Interviewer: The target is a glutaredoxin from Cystobacterineae. Its site spans a helix, the loop after it, and neighbouring strands and helices.

Target sequence: MKPVKIYTTTYCGYCVRAKDLLTRKGVKYEELDVTGNDDMREKLVEMSGGQRTVPQIWIGDTHVGGYSDLARLETEGRLDPLLA

Starting antibody Fv: VH: QLQLQESGPGLVKPSETLTLTCTVSGGSISISNAFLVWIRQPPGKGLEWIGHIWDSTLIYYNPSLKSRVTVSVDTSKNQFSLKLNSVAATDTALYYCARRDLGRGGRIREIWGQGTLVTVSS VL: QSALTQPASVSGSPGQSITISCTGTSSDVEKDYYVSWYQQHPGKAPELMIYKDSKRRSGVSDRFSGSKSGNTASLTISGLQAEDEADYYCSSGASNNRRVFGGGTKLTVL

Predicted structure:
């Protein structure tokens, strides 16, 4: 199963929803909390193509995006193949 | 001064593979927090992003070109490359390489090559 | 076909201010991508002018300013000068890990 990384901050509702979705599917993930880390937040912005929001999720080398992107993949049945 | 220079053929026949190389001078290609980027511009038209490599590990391609394009890095030669398969007349364009550096405080620097014209013709 | 819409051309007289718009057509309106602006003189490579919606690259005149409201970014050039005559492109990320440029705007200084 490919590694999953999720970048989050404290007090982030979409981050909670994304983690809940991954947990419900039994997916192990590494959470990287960037609260108060300005340099890492700027790096995250560039890595995501200019998105300034959290969460931001990678599965292996694939940038999934945020919660709505993760949820769409699951609804469309495309999340499990990406995890494999 | 950090400089980028594109090199490769100016003329490529249809259905062949275009290979372009961007040579980085005045600095190392092996740095963190940088994009190595390919962009093209058909004559008299706008800019089109082809793809890029972030931090030497994450590769993204324009979906319209993804089936035909490969970008790669050769750190030993301080170069990165574009390979575009099965070219057609619509691939005629001025091809640029660029580098986008993320500095402290989120400061961005971008250096572009001068561009190299590639014509696809018999 | 760009996800970012710009007017094909704008014009102004020396000393005036003009604004170039860049409107996103993202189907995911909750996403808020930073916009960059590029200036391209004929025969030259594009140069980054503005990034992160409103940050000027070092060395860019404060006559150039960027802003964003909703899904529309704007580049405003005040005190127009003849050398501002160029093509201007906006750029941003987009869904599915795309990077996009607007179609470009030709600025003519009359």
């Amino acid at each position: 199963m490919k590694p999953v990384k999720i970048y989050t901050t404290t007090y982030c509702g979409y981050c909670v929803r994304a983690k809940d979705l991954l947990t419900r599917k039994g997916v192990k993930y590494e959470e990287l909390d960037v609260t108060g880390n300005d340099d890492m937040r700027e790096k995250l912005v560039e890595m995501s193509g200019g998105q300034r929001t959290v969460p931001q999720i990678w599965i292996g080398d694939t940038h999934v995006g945020g919660y709505s992107d993760l949820a769409r993949l699951e609804t469309e049945g495309r999340l499990d193949p990406l995890l494999a | 001064q950090l400089q980028l220079q594109e090199s490769g053929p100016g003329l490529v026949k249809p259905s062949e593979t275009l290979t372009l190389t961007c040579t980085v001078s005045g600095g190392s290609i092996s740095i963190s927090n940088a994009f190595l980027v390919w962009i093209r511009q058909p004559p008299g038209k706008g800019l089109e992003w082809i793809g890029h490599i972030w931090d030497s590990t994450l590769i993204y391609y324009n979906p319209s070109l993804k089936s035909r394009v490969t970008v790669s890095v050769d750190t030993s030669k301080n170069q990165f490359s574009l390979k575009l398969n099965s070219v057609a007349a619509t691939d005629t364009a001025l091809y640029y390489c660029a580098r986008r550096d993320l500095g402290r405080g989120g400061r961005i620097r971008e250096i572009w090559g001068q561009g190299t014209l590639v014509t696809v013709s018999s | 076909q760009s996800a970012l819409t710009q007017p094909a051309s704008v014009s102004g007289s020396p000393g005036q201010s003009i604004t170039i718009s860049c409107t996103g057509t993202s189907s995911d309106v909750e996403k808020d991508y930073y916009v960059s602006w590029y200036q391209q003189h004929p025969g030259k490579a594009p140069e980054l002018m503005i990034y992160k919606d409103s940050k000027r690259r070092s060395g860019v005149s404060d006559r150039f300013s960027g802003s964003k409201s909703g899904n529309t970014a704007s580049l405003t050039i005040s005190g127009l000068q003849a050398e501002d005559e160029a093509d201007y492109y906006c750029s941003s990320g987009a869904s599915n890990n795309r990077r996009v440029f607007g179609g470009g705007t030709k600025l003519t200084v009359l």

Designer: Every structure and binding effect here is a computational prediction, not a measurement. Numbering is sequential along each chain, and binder residues are labelled heavy or light.

Interviewer: The first variant combines light Y33->L, Y34->W and N97->Q. The original residues touch, respectively, target Q51; V45, G50 and R52; and H63. Is it worth pursuing for binding?

Designer: No, it is predicted to bind worse. It has no reliable placement on the target, and no single substitution can be blamed.

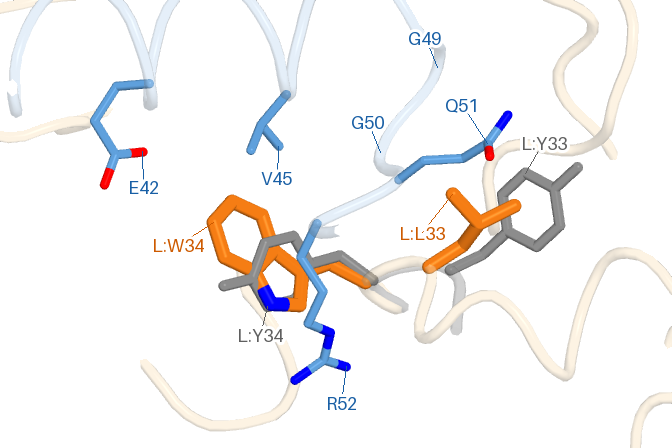
Light Y34->W and Y33->L overlaid on the earlier pose near target G50, Q51 and R52, with old side chains gray, new ones orange and target residues blue. These views use one predicted model apiece and draw its polar contacts as dashes; the description keeps to bonds found in a majority of the models.

Interviewer: Light K31 forms a salt bridge with target D69. Suppose someone swaps in light K31->Y. Is that an upgrade?

Designer: No, a predicted downgrade. The new pose is uncertain, but neutral tyrosine cannot replace the charge pairing, which may explain it.

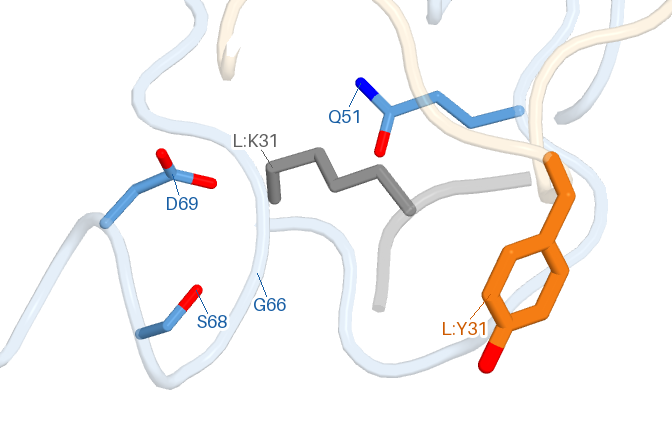
Light K31->Y overlaid on the earlier pose near target S68 and D69.

Interviewer: Heavy F35, in CDR-H1, rests against target E46. Is heavy F35->R better, worse or the same?

Designer: Far better, by prediction, and it becomes the best design so far. Arginine forms a salt bridge with target E46 and hydrogen-bonds to its backbone. A positive hydrogen-bond donor probably suits this glutamate better than a nonpolar ring does.

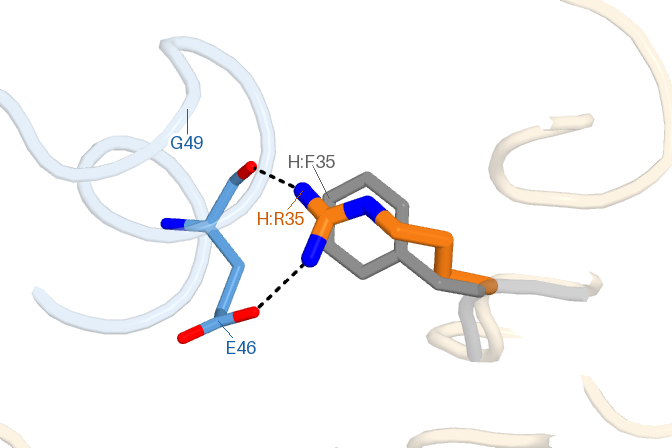
Heavy F35->R with target E46 and G49.

Interviewer: Light Y33 lies along target G49, G50 and Q51. In which direction does light Y33->R push binding?

Designer: Downward, in the prediction. Arginine hydrogen-bonds to the backbone of target S48 and G49 and still meets Q51. Those bonds apparently don't make up for a flat ring covering the glycine loop.

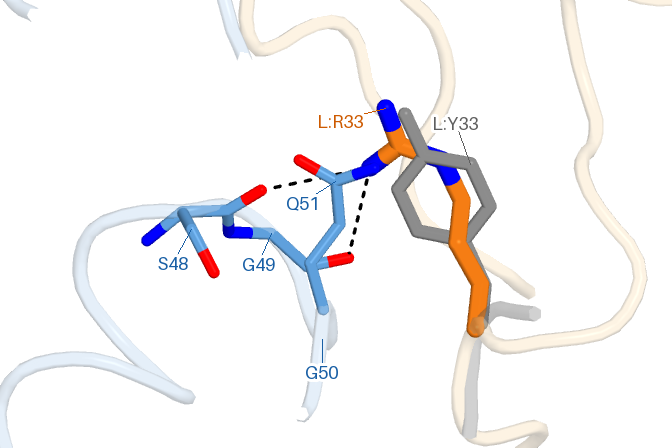
Light Y33->R with target S48, G49, G50 and Q51.

Interviewer: Next come heavy N33->D, heavy L102->V and light V29->P. The asparagine grazes target K43, the leucine contacts target E42, K43 and E46, and the valine has no steady partner. Does this reduce affinity?

Designer: No, it raises predicted affinity, and all three carry forward. Heavy D33 forms a salt bridge with target K43, heavy V102 keeps the leucine's partners, and light P29 brushes target T53. The new charge pair is a plausible cause, but it isn't tested alone.

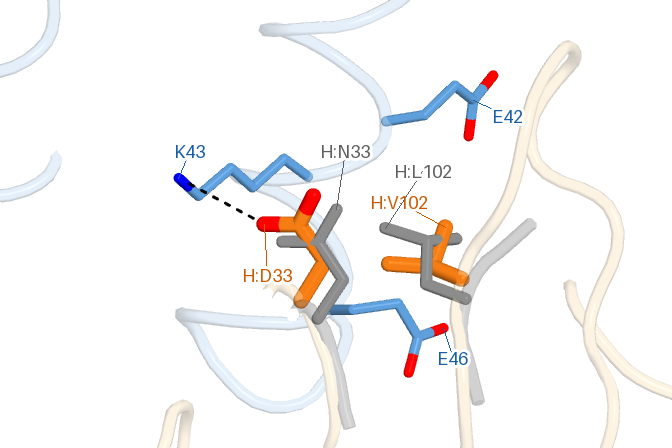
Heavy L102->V and N33->D with target E42, K43 and E46.

Interviewer: Heavy I108, in CDR-H3, sits against target E46. Is heavy I108->H worth pursuing?

Designer: No, it is expected to bind far worse. Histidine hydrogen-bonds to target E46, but that seems a poor trade for nonpolar packing against a glutamate that already has polar partners.

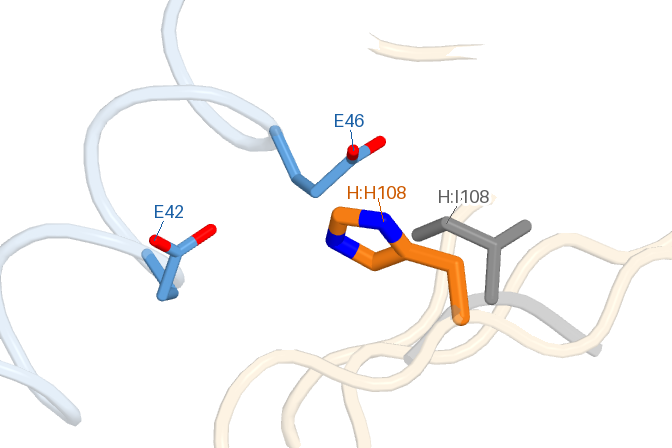
Heavy I108->H with target E42 and E46.

Interviewer: Heavy R100 pairs with target E46, light P29 skims target T53, and light Y33 touches and hydrogen-bonds to target Q51. Would heavy R100->Y with light P29->H and Y33->Q be an upgrade?

Designer: No, a large computed downgrade, with no dependable pose. Removing a salt bridge and a packing ring could both hurt, though the three effects can't be separated.

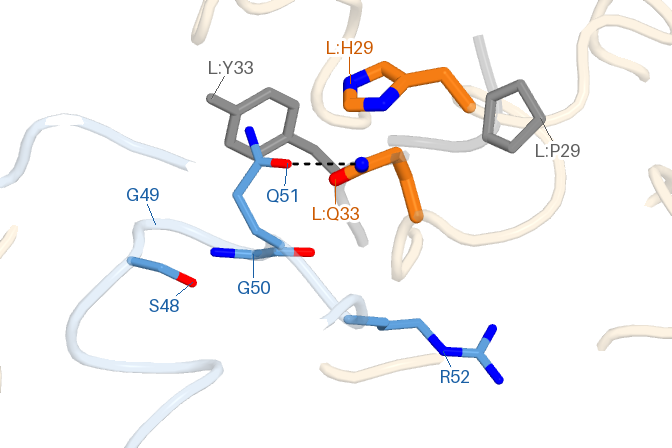
Light Y33->Q and P29->H with target G49, G50, Q51 and R52.

Interviewer: Heavy V102 contacts target E42, K43 and E46, while light N96 hardly reaches target H63. How does heavy V102->L with light N96->G compare with the best design so far?

Designer: It is predicted to bind better, and both are kept. The restored leucine meets the same residues, and glycine remains marginal at target H63, so the contacts don't explain the gain. Fuller packing or a freer CDR-L3 backbone might.

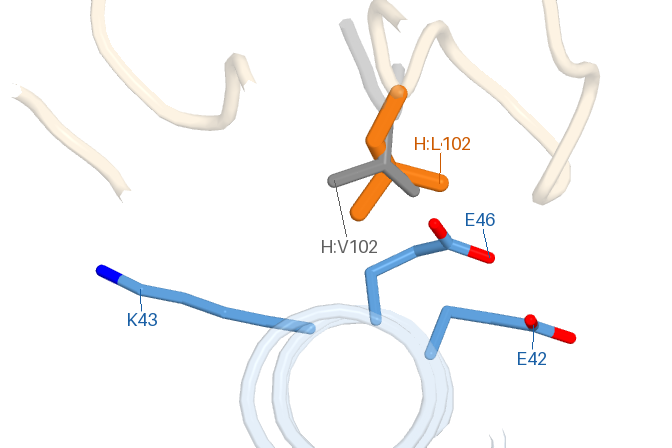
Heavy V102->L with target E42, K43 and E46.

Interviewer: In this design, heavy R35 holds target E46 through a hydrogen bond to its backbone. Which way does heavy R35->S move binding?

Designer: Predicted binding goes down. Serine makes no lasting target contact, probably because it is too short to reach.

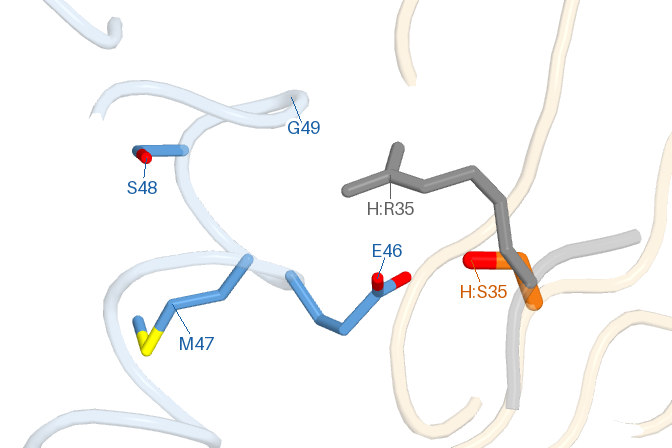
Heavy R35->S with target E46, M47, S48 and G49.

Interviewer: Consider heavy Y60->L with light D28->W and D32->Y. The tyrosine engages target W58, D61 and H63. Light D28 hydrogen-bonds to target S68, and light D32 holds target R52 by backbone and charge. Do these substitutions reduce affinity?

Designer: Yes, modelled affinity falls sharply, and no trustworthy pose emerges. Losing several polar contacts while adding bulk to CDR-L1 may be responsible.

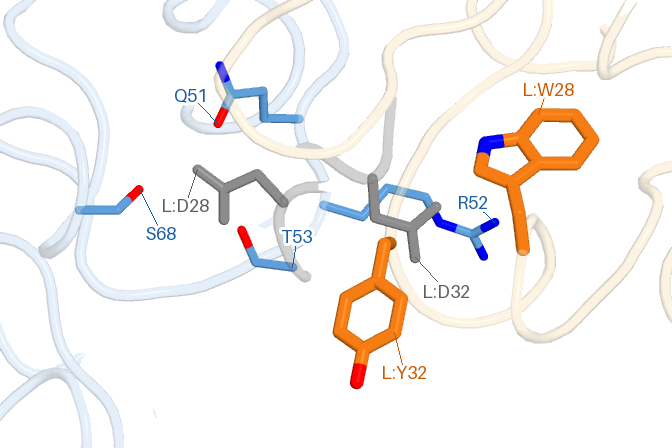
Light D32->Y and D28->W with target Q51, R52, T53 and S68.

Interviewer: Light G93, in CDR-L3, just grazes target G49. Is light G93->K worth pursuing?

Designer: No, it is predicted to bind far worse. Lysine presses against target G49 and Q51, while hydrogen bonds to the backbone of target R52, T53 and D61 disappear elsewhere. A long side chain here probably nudges the interface out of register.

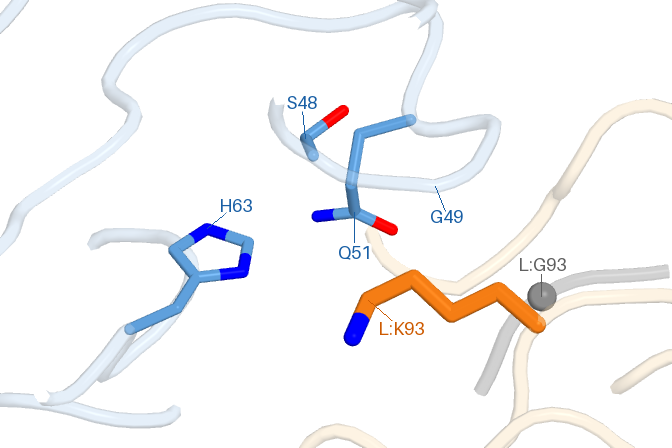
Light G93->K with target S48, G49, Q51 and H63.

Interviewer: Suppose heavy R35->H and light D32->Q go in together, replacing partners of target E46 and R52 respectively. An upgrade?

Designer: No, a modelled downgrade. Both backbone hydrogen bonds survive, but glutamine loses the salt bridge to target R52, and histidine is mostly neutral. Lost charge at either position could account for it.

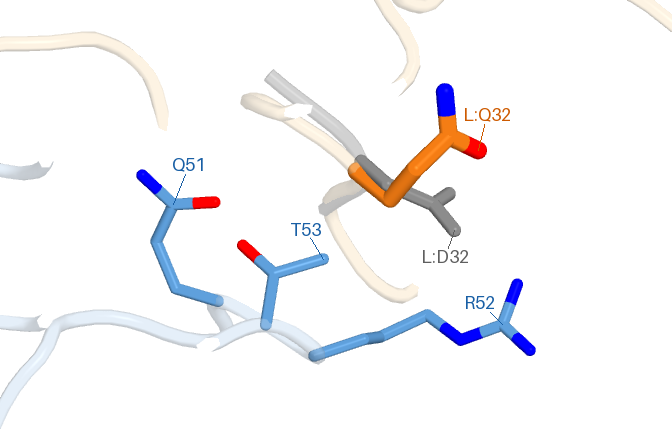
Light D32->Q with target Q51, R52 and T53.

Interviewer: Light D32 and D53 both form salt bridges with target R52. Is light D32->P with D53->E better, worse or the same?

Designer: Far worse in the prediction, with the pose unresolved. Proline lacks both the charge and a backbone NH, so it is the likelier culprit, although the longer glutamate may also fit poorly.

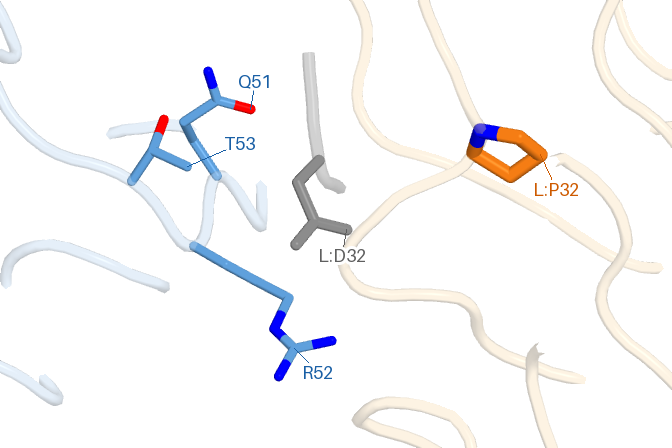
Light D32->P overlaid on the earlier pose near target Q51, R52 and T53.

Interviewer: Neither heavy T57 nor light R98 consistently touches the target. In which direction do heavy T57->G and light R98->I push binding?

Designer: Downward, as computed. Neither replacement makes steady contact, yet heavy R35 loses its bond to target E46, and heavy W54 its packing against target K43. That suggests an indirect effect on loop shape.

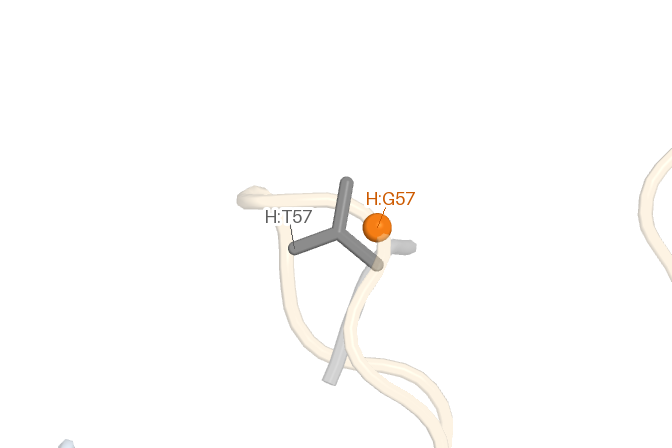
Heavy T57->G, with no target residue near enough to draw.

Interviewer: Heavy R100 has its salt bridge to target E46. Does heavy R100->S alone reduce affinity?

Designer: Yes, predicted affinity drops steeply. Serine has no stable contact with the target, which points to that salt bridge as a major anchor.

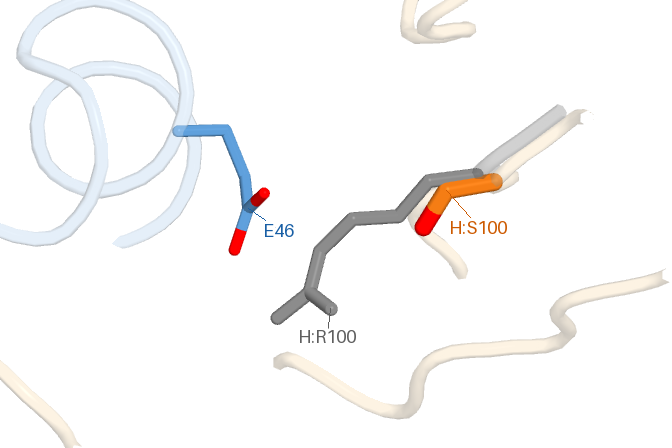
Heavy R100->S with target E46.

Interviewer: Which design ranks highest overall?

Designer: The one carrying heavy N33->D and F35->R with light V29->P and N96->G. It is predicted to bind far better than the start, with a confidently modelled interface.

Its sequence: VH: QLQLQESGPGLVKPSETLTLTCTVSGGSISISDARLVWIRQPPGKGLEWIGHIWDSTLIYYNPSLKSRVTVSVDTSKNQFSLKLNSVAATDTALYYCARRDLGRGGRIREIWGQGTLVTVSS VL: QSALTQPASVSGSPGQSITISCTGTSSDPEKDYYVSWYQQHPGKAPELMIYKDSKRRSGVSDRFSGSKSGNTASLTISGLQAEDEADYYCSSGASGNRRVFGGGTKLTVL

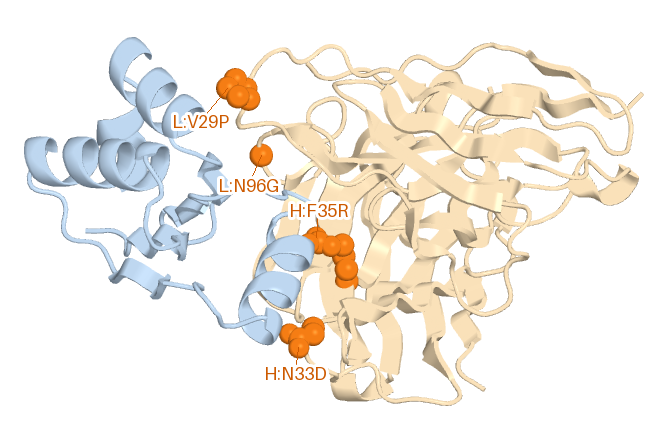
The whole final complex, with the target pale blue, the binder pale orange and side chains that differ from the start as orange spheres.

Interviewer: What does this target want from a binder?

Designer: The predictions favor surrounding target E46 with arginines at heavy 35 and 100 and nonpolar packing from heavy W54, L102 and I108. They also favor matched charges nearby: light K31 with target D69 and, on less direct evidence, heavy D33 with target K43 and light D32 and D53 with target R52. The preferred design keeps tyrosines at light 33 and 34 against the target's glycine loop, and at heavy 60 against its strands.

They argue against a long side chain at light 93, removing those charges, or trading packing at heavy 108 or light 33 for hydrogen bonds. Even residues without direct contact deserve caution, since they may position the ones that touch.